# Nanobody substitutions against a gammaproteobacterial lysozyme

The target was a lysozyme from Gammaproteobacteria, possibly a single domain of it: MSHAKKISNDFAPGPELYVRVRQGFVGQDSSLNRWCIENGVNRHSAMSCLKGVWNGPKGRALRQKIIEASGISN

The starting nanobody, numbered sequentially along its chain, was: EVQLVESGGGLVQPGGSLRLSCAASGRTSRIEEAGWFRQAPGKGRELVASILITADNTYYPDSVEGRFTISRDNAKRMVYLQMNSLRAEDTAVYYCAAIEDLDETEDYDYWGQGTQVTVSS

A model of the two together, with the target as the first chain:
Amino acid sequence: MSHAKKISNDFAPGPELYVRVRQGFVGQDSSLNRWCIENGVNRHSAMSCLKGVWNGPKGRALRQKIIEASGISN
Amino acid sequence: EVQLVESGGGLVQPGGSLRLSCAASGRTSRIEEAGWFRQAPGKGRELVASILITADNTYYPDSVEGRFTISRDNAKRMVYLQMNSLRAEDTAVYYCAAIEDLDETEDYDYWGQGTQVTVSS
């Protein structure tokens, strides 16, 4: 393994990313909604940024944070 | 159990404003999120605003952003929707909803009976 859990802009936003992120949290015996509540993030904003509807600098930053938390990888 | 009762709906002219109120009663201490939904005739129910009760984070879809503001008064167990610059397409029944669970689904646990908003010239 050349790099452990390196997070980058490799994930394209869209419905598939949203599904993969949710699957990642389920694999941790948790949920995206629980992560959002625990981190003070509105879950609808999380969904919007993962789907690419919200794609400005702050939306991209939140997307990266959520992808990292979900533990998914390419 | 939690009970939600909406008020403040009515008839208003385009460009006007209305403030909707949602009174919560019962065991409200575990509510983590509240939202406002609307349903126009022949259409599905859509989220127009949500707010985290404990963290003050809000969300609005593009269709209402800049015109609608959700707010809360935890001491009075109230959630509000301020609707400004109203348009005919905002005509709908508006519902207050609340959630207690850390569930992956989008399902809200509690719903009010709805209040009619009609925007007509």

Every structure and binding outcome here was computed, and none came from experiment.

## CDR2 and the target's Gly40 to His44 stretch

Round 1 introduced Y59N and T105D into the starting design. The binder's Tyr59 had rested against the target's His44, while Thr105 in CDR3 had no lasting contact. The pair was predicted to be damaging, and the parent was kept. The variant could not be placed on the target with confidence. Asparagine lacks the broad ring that tyrosine can set against a histidine, a plausible cause, although the added charge at 105 may also have mattered.

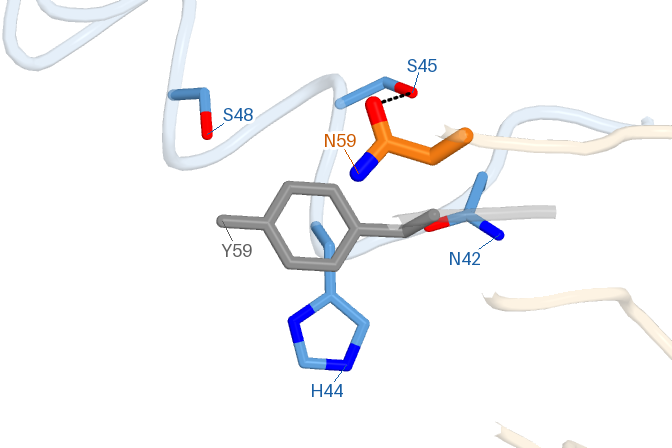
Y59N near the target's Asn42, His44 and Ser45, with the old side chain gray, the new one orange and target residues blue. Each close-up shows one of several predicted models, with close polar atoms joined by dashes; the description keeps to bonds found in a majority of the models.

Round 2 combined E32D, L52M and N57A. Glu32 in CDR1 had leaned on the target's Ile37, and Leu52 had covered its Gly40, Val41 and Asn42. Asn57 had hydrogen-bonded to the target's Gly40 backbone and, through its own backbone, to Asn42. This variant was expected to be a much stronger binder and became the parent.

Asp32 only grazed Ile37, while Met52 lay against Ile37 and Asn42. Ala57 kept the backbone bond and nestled against Val41 and Asn42. The binder's Leu102 also traded the target's Arg34 for Arg43, and its Glu106 gained a hydrogen bond to the target's Asn33. A flexible methionine and a small alanine may have let CDR2 sit more snugly, but no substitution could be credited alone.

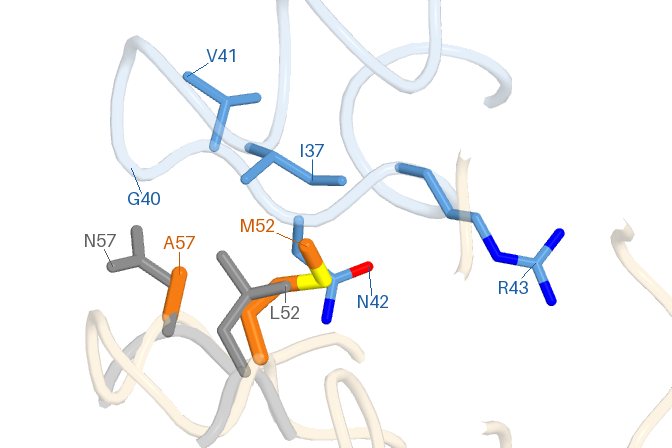
L52M and N57A beside the target's Ile37, Gly40, Val41 and Asn42.

Round 3 tested S50Q, M52K and T58G. Ser50 had hydrogen-bonded to the target's Asn42 and His44, Met52 had contacted Ile37 and Asn42, and Thr58 had brushed Asn42 and Ser45. The variant was predicted to bind far worse and was dropped. No reliable pose emerged. Glutamine may have been too long for position 50, lysine brought a charge toward the nonpolar Ile37, and glycine could have loosened the strand.

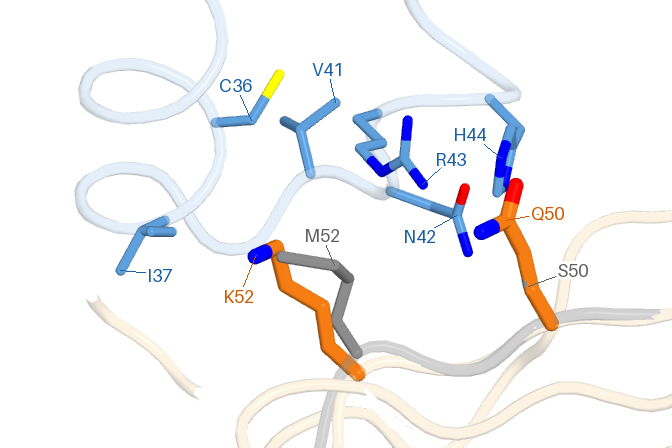
S50Q and M52K laid onto the parent's pose, near the target's Ile37, Asn42 and His44.

## Around the target's Arg43 and His44

Round 4 paired Y59H with L102F. Tyr59 had lain against the target's Asn42 and His44, and Leu102 against its Asn33, Ile37 and Arg43. Together they were predicted to be strongly deleterious, so the parent stayed.

Both new rings kept those partners, and His59 added packing and a hydrogen bond with the target's Ser45. Elsewhere, the binder's Ser50 lost its bond to His44 and its backbone bond to Asn42, while Glu33 and Tyr108 gained bonds to His44. The binder's Glu106 switched from the target's Asn33 to Tyr18. The rings may have shifted the binder's seating, though the contacts did not explain so large a drop.

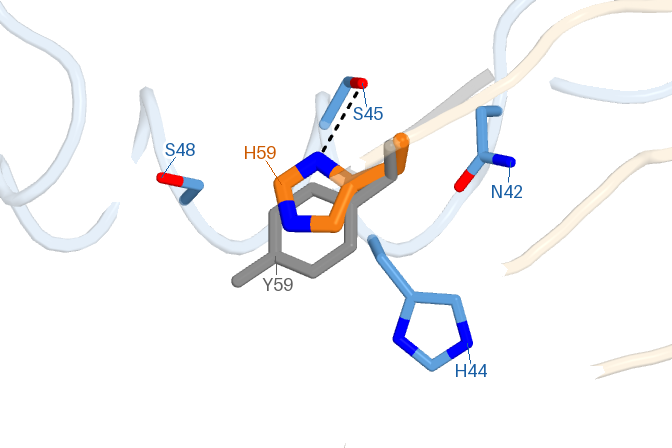
Y59H beside the target's Asn42, His44 and Ser45.

Round 5 made E33Y and Y59M. The binder's Glu33 had formed a salt bridge with the target's Arg43, and Tyr59 had covered Asn42 and His44. A much weaker binder was expected, and neither substitution was kept. The modelled complex was too uncertain to read. Removing a charge partner and an aromatic surface together probably left too little to hold these neighbouring target residues.

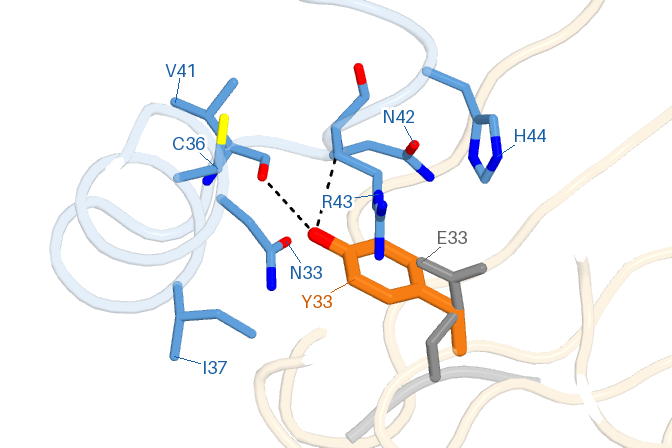
E33Y near the target's Asn42, Arg43 and His44.

Round 6 changed CDR3 with L102I, D103E and Y108G. Leu102 had touched the target's Asn33, Ile37 and Arg43. Asp103 had a hydrogen bond to its Ser31 and a salt bridge to Arg34, and Tyr108 had skimmed Arg43 and His44. The set was predicted to be highly damaging and was discarded.

Ile102 still met Asn33 and Ile37, adding a backbone bond to Asn33, but no longer reached Arg43. Glu103 and Gly108 had no stable partners. The bonds from the binder's Ser50 to His44 and Glu106 to Asn33 also disappeared, while Glu33 gained one to His44. Keeping the charge at 103 had not preserved its salt bridge, perhaps because the longer side chain fitted poorly or glycine unsettled the loop.

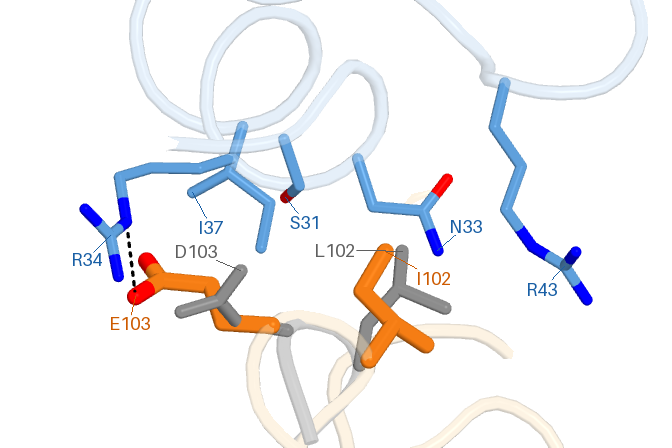
L102I and D103E near the target's Ser31, Asn33, Arg34, Ile37 and Arg43.

## The CDR2 tip and the acidic stretch of CDR3

Round 7 brought in T54R and A55S. Thr54 had no regular partner, and Ala55 had sat against the target's Gly40. The combination was predicted to be advantageous and was carried forward. Arg54 reached the target's Ile37, taking over a contact that Met52 lost, and Ser55 stayed on Gly40. The hydrogen bond to the target's His44 passed from the binder's Ser50 to Glu33. Arginine's long hydrocarbon stem may have helped cover Ile37, while serine remained small enough to approach the glycine.

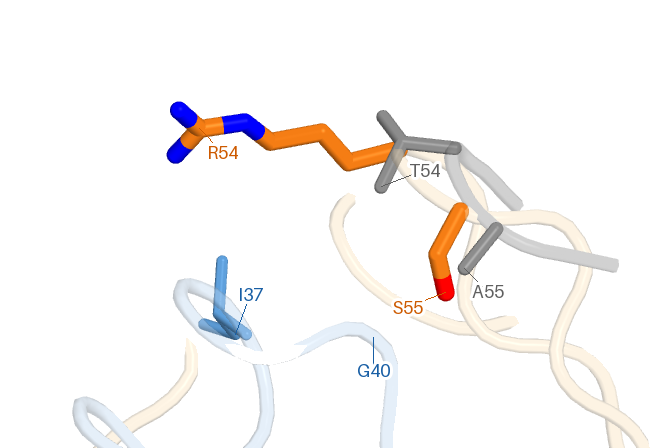
T54R and A55S beside the target's Ile37 and Gly40.

Round 8 applied E104Y, E106S and D107E. Of the old residues, only Glu106 had steadily engaged the target, forming a salt bridge with Arg22 and a hydrogen bond with Asn33, and resting on Asn33 and Arg43. This design was predicted to bind worse, leaving the parent in place. Ser106 made only a backbone bond to Arg43, and Tyr104 and Glu107 found no partners. Losing the acid near the target's arginines was the likeliest reason.

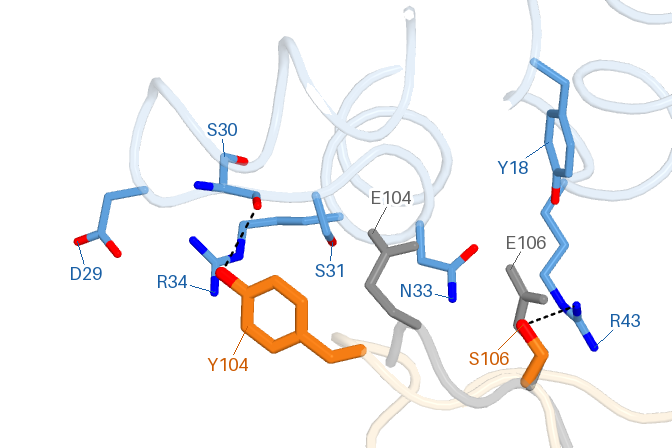
E106S and E104Y with the target's Tyr18, Asn33, Arg34 and Arg43.

Round 9 combined S50D, L102S and E106D. Ser50 had bonded to the target's Asn42, Leu102 had lain on Asn33, Ile37 and Arg43, and Glu106 had paired with Arg22 and Asn33. The net effect was predicted to be neutral, and the parent was retained.

Asp50 hydrogen-bonded to Asn42 and touched His44. Ser102 gave up the leucine's packing for a backbone bond to Asn33. Asp106 kept the Asn33 bond and formed salt bridges with both Arg22 and Arg43. The binder's Arg54 left Ile37, and its Asp103 gained a backbone bond to the target's Ser31. Better charge pairing may have offset the lost nonpolar contact.

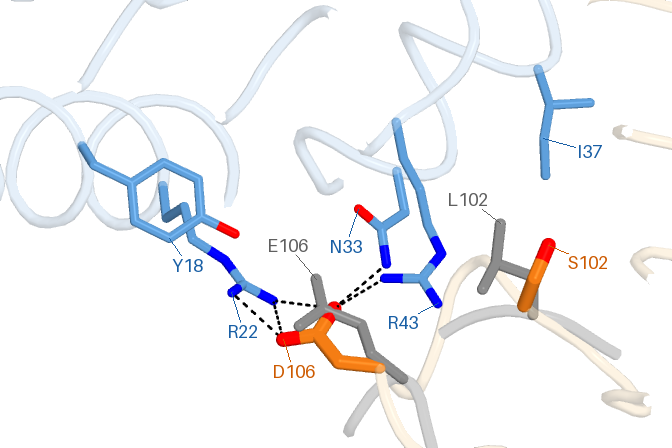
E106D and L102S near the target's Arg22, Asn33, Ile37 and Arg43.

## The side chains flanking the target's Asn42 and Arg43

Round 10 tested E33Q, Y59T and D103N. Glu33 had held the target's Arg43 by a salt bridge and His44 by a hydrogen bond. Tyr59 had contacted Asn42 and His44, while Asp103 only grazed Asn33 in this parent. The variant was expected to be a far weaker binder and was set aside. It yielded no trustworthy pose. As in round 5, the charge at 33 and the ring at 59 vanished together, and either loss could have contributed.

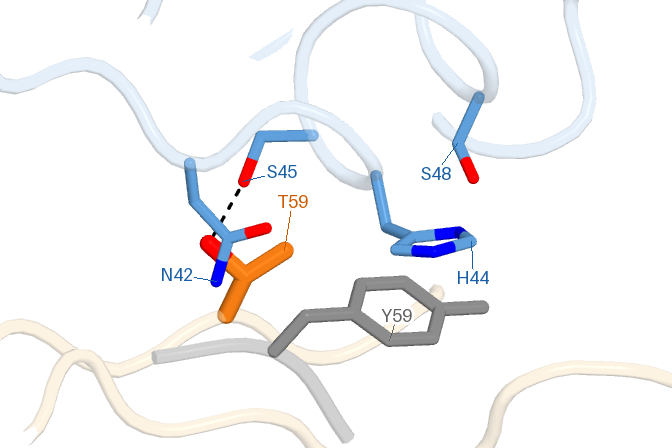
Y59T near the target's Asn42, His44 and Ser45.

Round 11 introduced S50T, I51F and Y59I. Ser50 had hydrogen-bonded to the target's Asn42, Ile51 had only brushed it, and Tyr59 had covered Asn42 and His44. These substitutions were predicted to be severely deleterious and were not kept. The binder's position was again unresolved. Branched side chains at 50 and 59 may have fitted badly, or the bulky Phe51 may have distorted the base of CDR2.

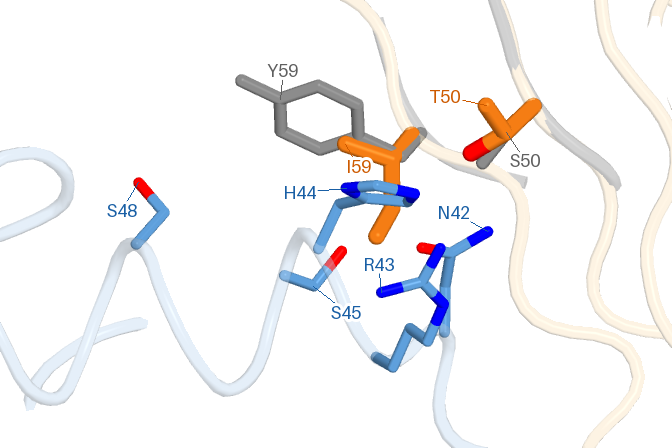
Y59I and S50T laid onto the parent's pose, beside the target's Asn42, Arg43 and His44.

Round 12 made E33Y, I99D and D103N. The binder's Glu33 had engaged the target's Arg43 and His44, while Ile99 and Asp103 had only light contact with Arg43 and Asn33, respectively. The set was predicted to be tolerated, with no clear gain, so the parent stood.

Tyr33 lay against Asn42 and Arg43 and bonded to the Arg43 backbone, Asp99 took over the salt bridge, and Asn103 made a backbone bond to Asn33. Contacts with the target's Ile37 and Gly40 passed from Arg54 and Ser55 to Asp32 and Met52, and Ser50 lost its backbone bond to Asn42. Unlike round 5, this variant kept Tyr59 and supplied a replacement acid, either of which may have made E33Y acceptable.

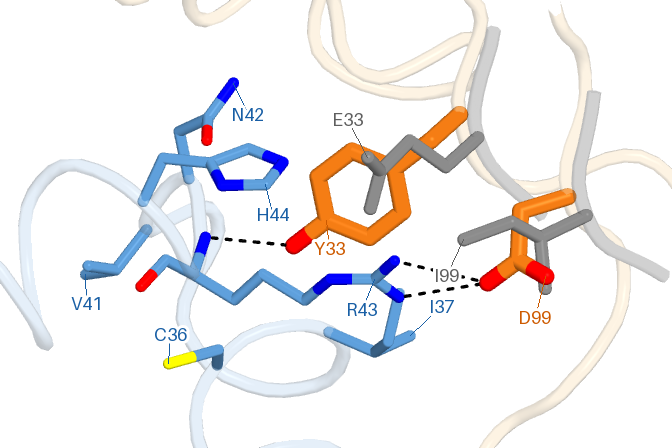
E33Y and I99D around the target's Asn42, Arg43 and His44.

## CDR3 and the interface rim

Round 13 combined D56G, E104Y and D109Q. None of these acidic binder residues had made steady contact with the target. The change was predicted to be beneficial, and the variant became the parent.

The new residues made no lasting contact either. Ser50 regained the bond to the target's His44 from Glu33, Leu102 added a backbone bond to Asn33, and Arg54 left Ile37. The contacts offered no direct explanation, though altered loop shape or reduced repulsion among the binder's acids was possible. The result also suggested that E104Y had not driven the loss in round 8.

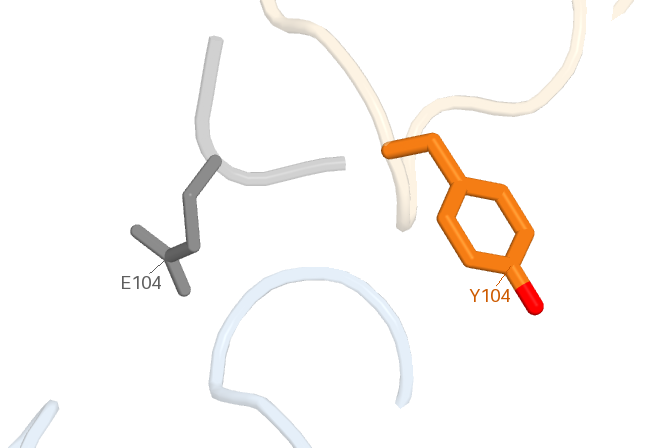
E104Y with the earlier binder laid onto the new pose, and no target residue near enough to be drawn.

Round 14 paired S55A with E106R. Ser55 had touched the target's Gly40, and Glu106 had a salt bridge to Arg22, a hydrogen bond to Asn33 and contact with Arg43. A weaker binder was expected, and the parent was unchanged. Ala55 still met Gly40. Arg106 bonded to the target's Tyr18 and, through its backbone, to Arg43, but put positive charge close to Arg22 and Arg43. Repulsion was the probable cause, consistent with the preference for an acid suggested by rounds 8 and 9.

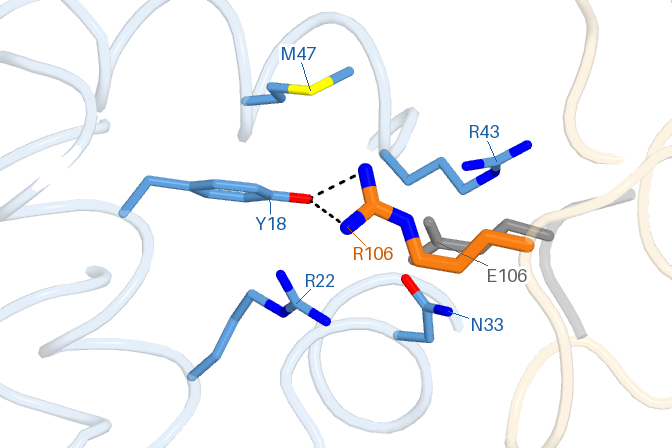
E106R among the target's Tyr18, Arg22, Asn33 and Arg43.

Round 15 tried L102Q and Y108D. Leu102 had rested on the target's Asn33, Ile37 and Arg43, with a backbone bond to Asn33, while Tyr108 had skimmed Arg43 and His44. The design was predicted to bind much worse and was dropped. No dependable pose was found. Serine had been tolerated at 102 alongside other changes, so polarity alone was an incomplete explanation. Tyr108, also removed in round 6, may have supported CDR3 despite its slight target contact.

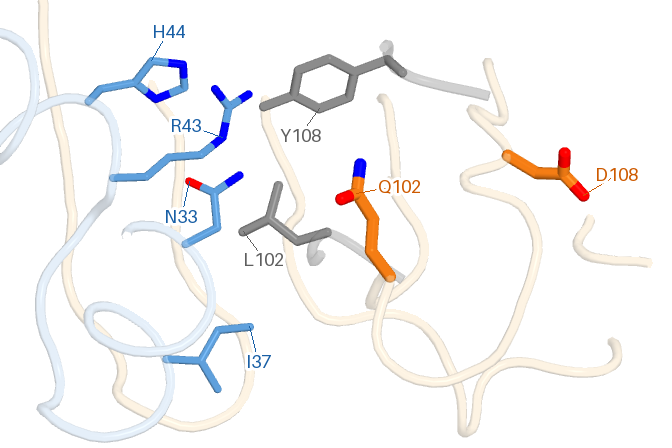
L102Q and Y108D laid onto the parent's pose, near the target's Asn33, Ile37, Arg43 and His44.

## CDR1 and CDR2 beside the target's Ile37

Round 16 made D32Q, M52L and A57N. Asp32 had grazed the target's Ile37, Met52 had contacted Ile37 and Asn42, and Ala57 had sat on Val41 and Asn42 with a backbone bond to the latter. The substitutions were predicted to be very damaging, and the parent was kept. The complex could not be modelled confidently. Restoring the starting residues at 52 and 57 probably undid the fit gained in round 2, although Gln32 could have shared responsibility.

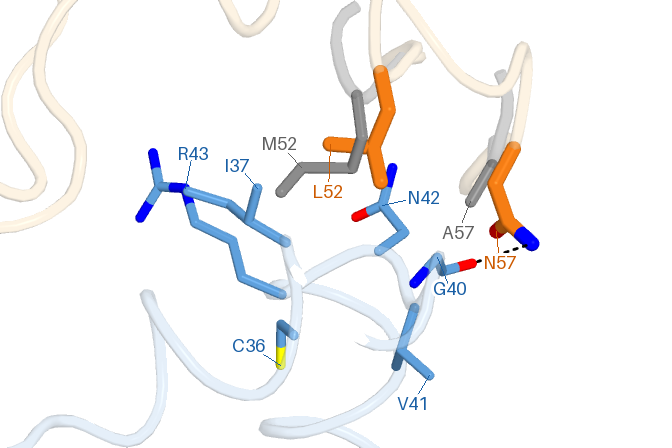
M52L and A57N near the target's Ile37, Gly40, Val41 and Asn42.

Round 17 tested D32E, M52E and A57S, replacing the same binder residues along the target's Ile37, Val41 and Asn42. This variant was expected to be a much weaker binder and was not adopted. It too lacked a credible pose. Glu52 would have brought charge toward Ile37, and Ser57 a hydroxyl toward Val41, both plausibly costly where nonpolar side chains had fitted.

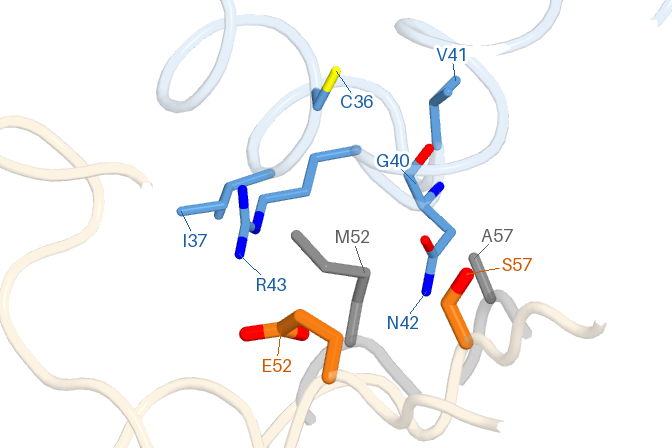
A57S and M52E near the target's Ile37, Val41 and Asn42.

## What the predictions favored

The best design came from round 13 and carried E32D, L52M, T54R, A55S, D56G, N57A, E104Y and D109Q. It was predicted to bind far better than the start, with a confidently modelled interface.

Its sequence was: EVQLVESGGGLVQPGGSLRLSCAASGRTSRIDEAGWFRQAPGKGRELVASIMIRSGATYYPDSVEGRFTISRDNAKRMVYLQMNSLRAEDTAVYYCAAIEDLDYTEDYQYWGQGTQVTVSS

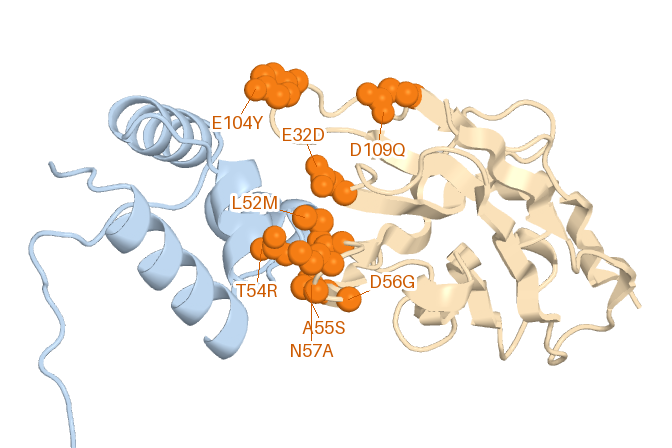
The final complex, with the target pale blue, the binder pale orange and side chains that differ from the start as orange spheres.

The predictions favored a close fit of CDR2 along the target's loop from Gly40 to Asn42. That meant a short polar side chain at binder position 50, flexible nonpolar methionine at 52, a small residue at 55 and alanine at 57. Tyr59 and the framework's Leu47 covered the target's His44. Every variant replacing Tyr59 was predicted to bind worse, though each carried other substitutions.

The target's arginines favored acidic partners: Glu33 for Arg43, with Asp99 a possible alternative, and glutamate or aspartate at 106 for Arg22. The binder's Asp103 paired with Arg34, although that contact came and went. Leu102 supplied packing on the target's Asn33, Ile37 and Arg43, while some acids outside the interface could be removed with a predicted gain.

With the caution that substitutions were always tested in groups, the predictions argued against charge at 52, larger or polar residues at 57, loss of the tyrosines at 59 and 108, and a neutral or positive side chain at 106.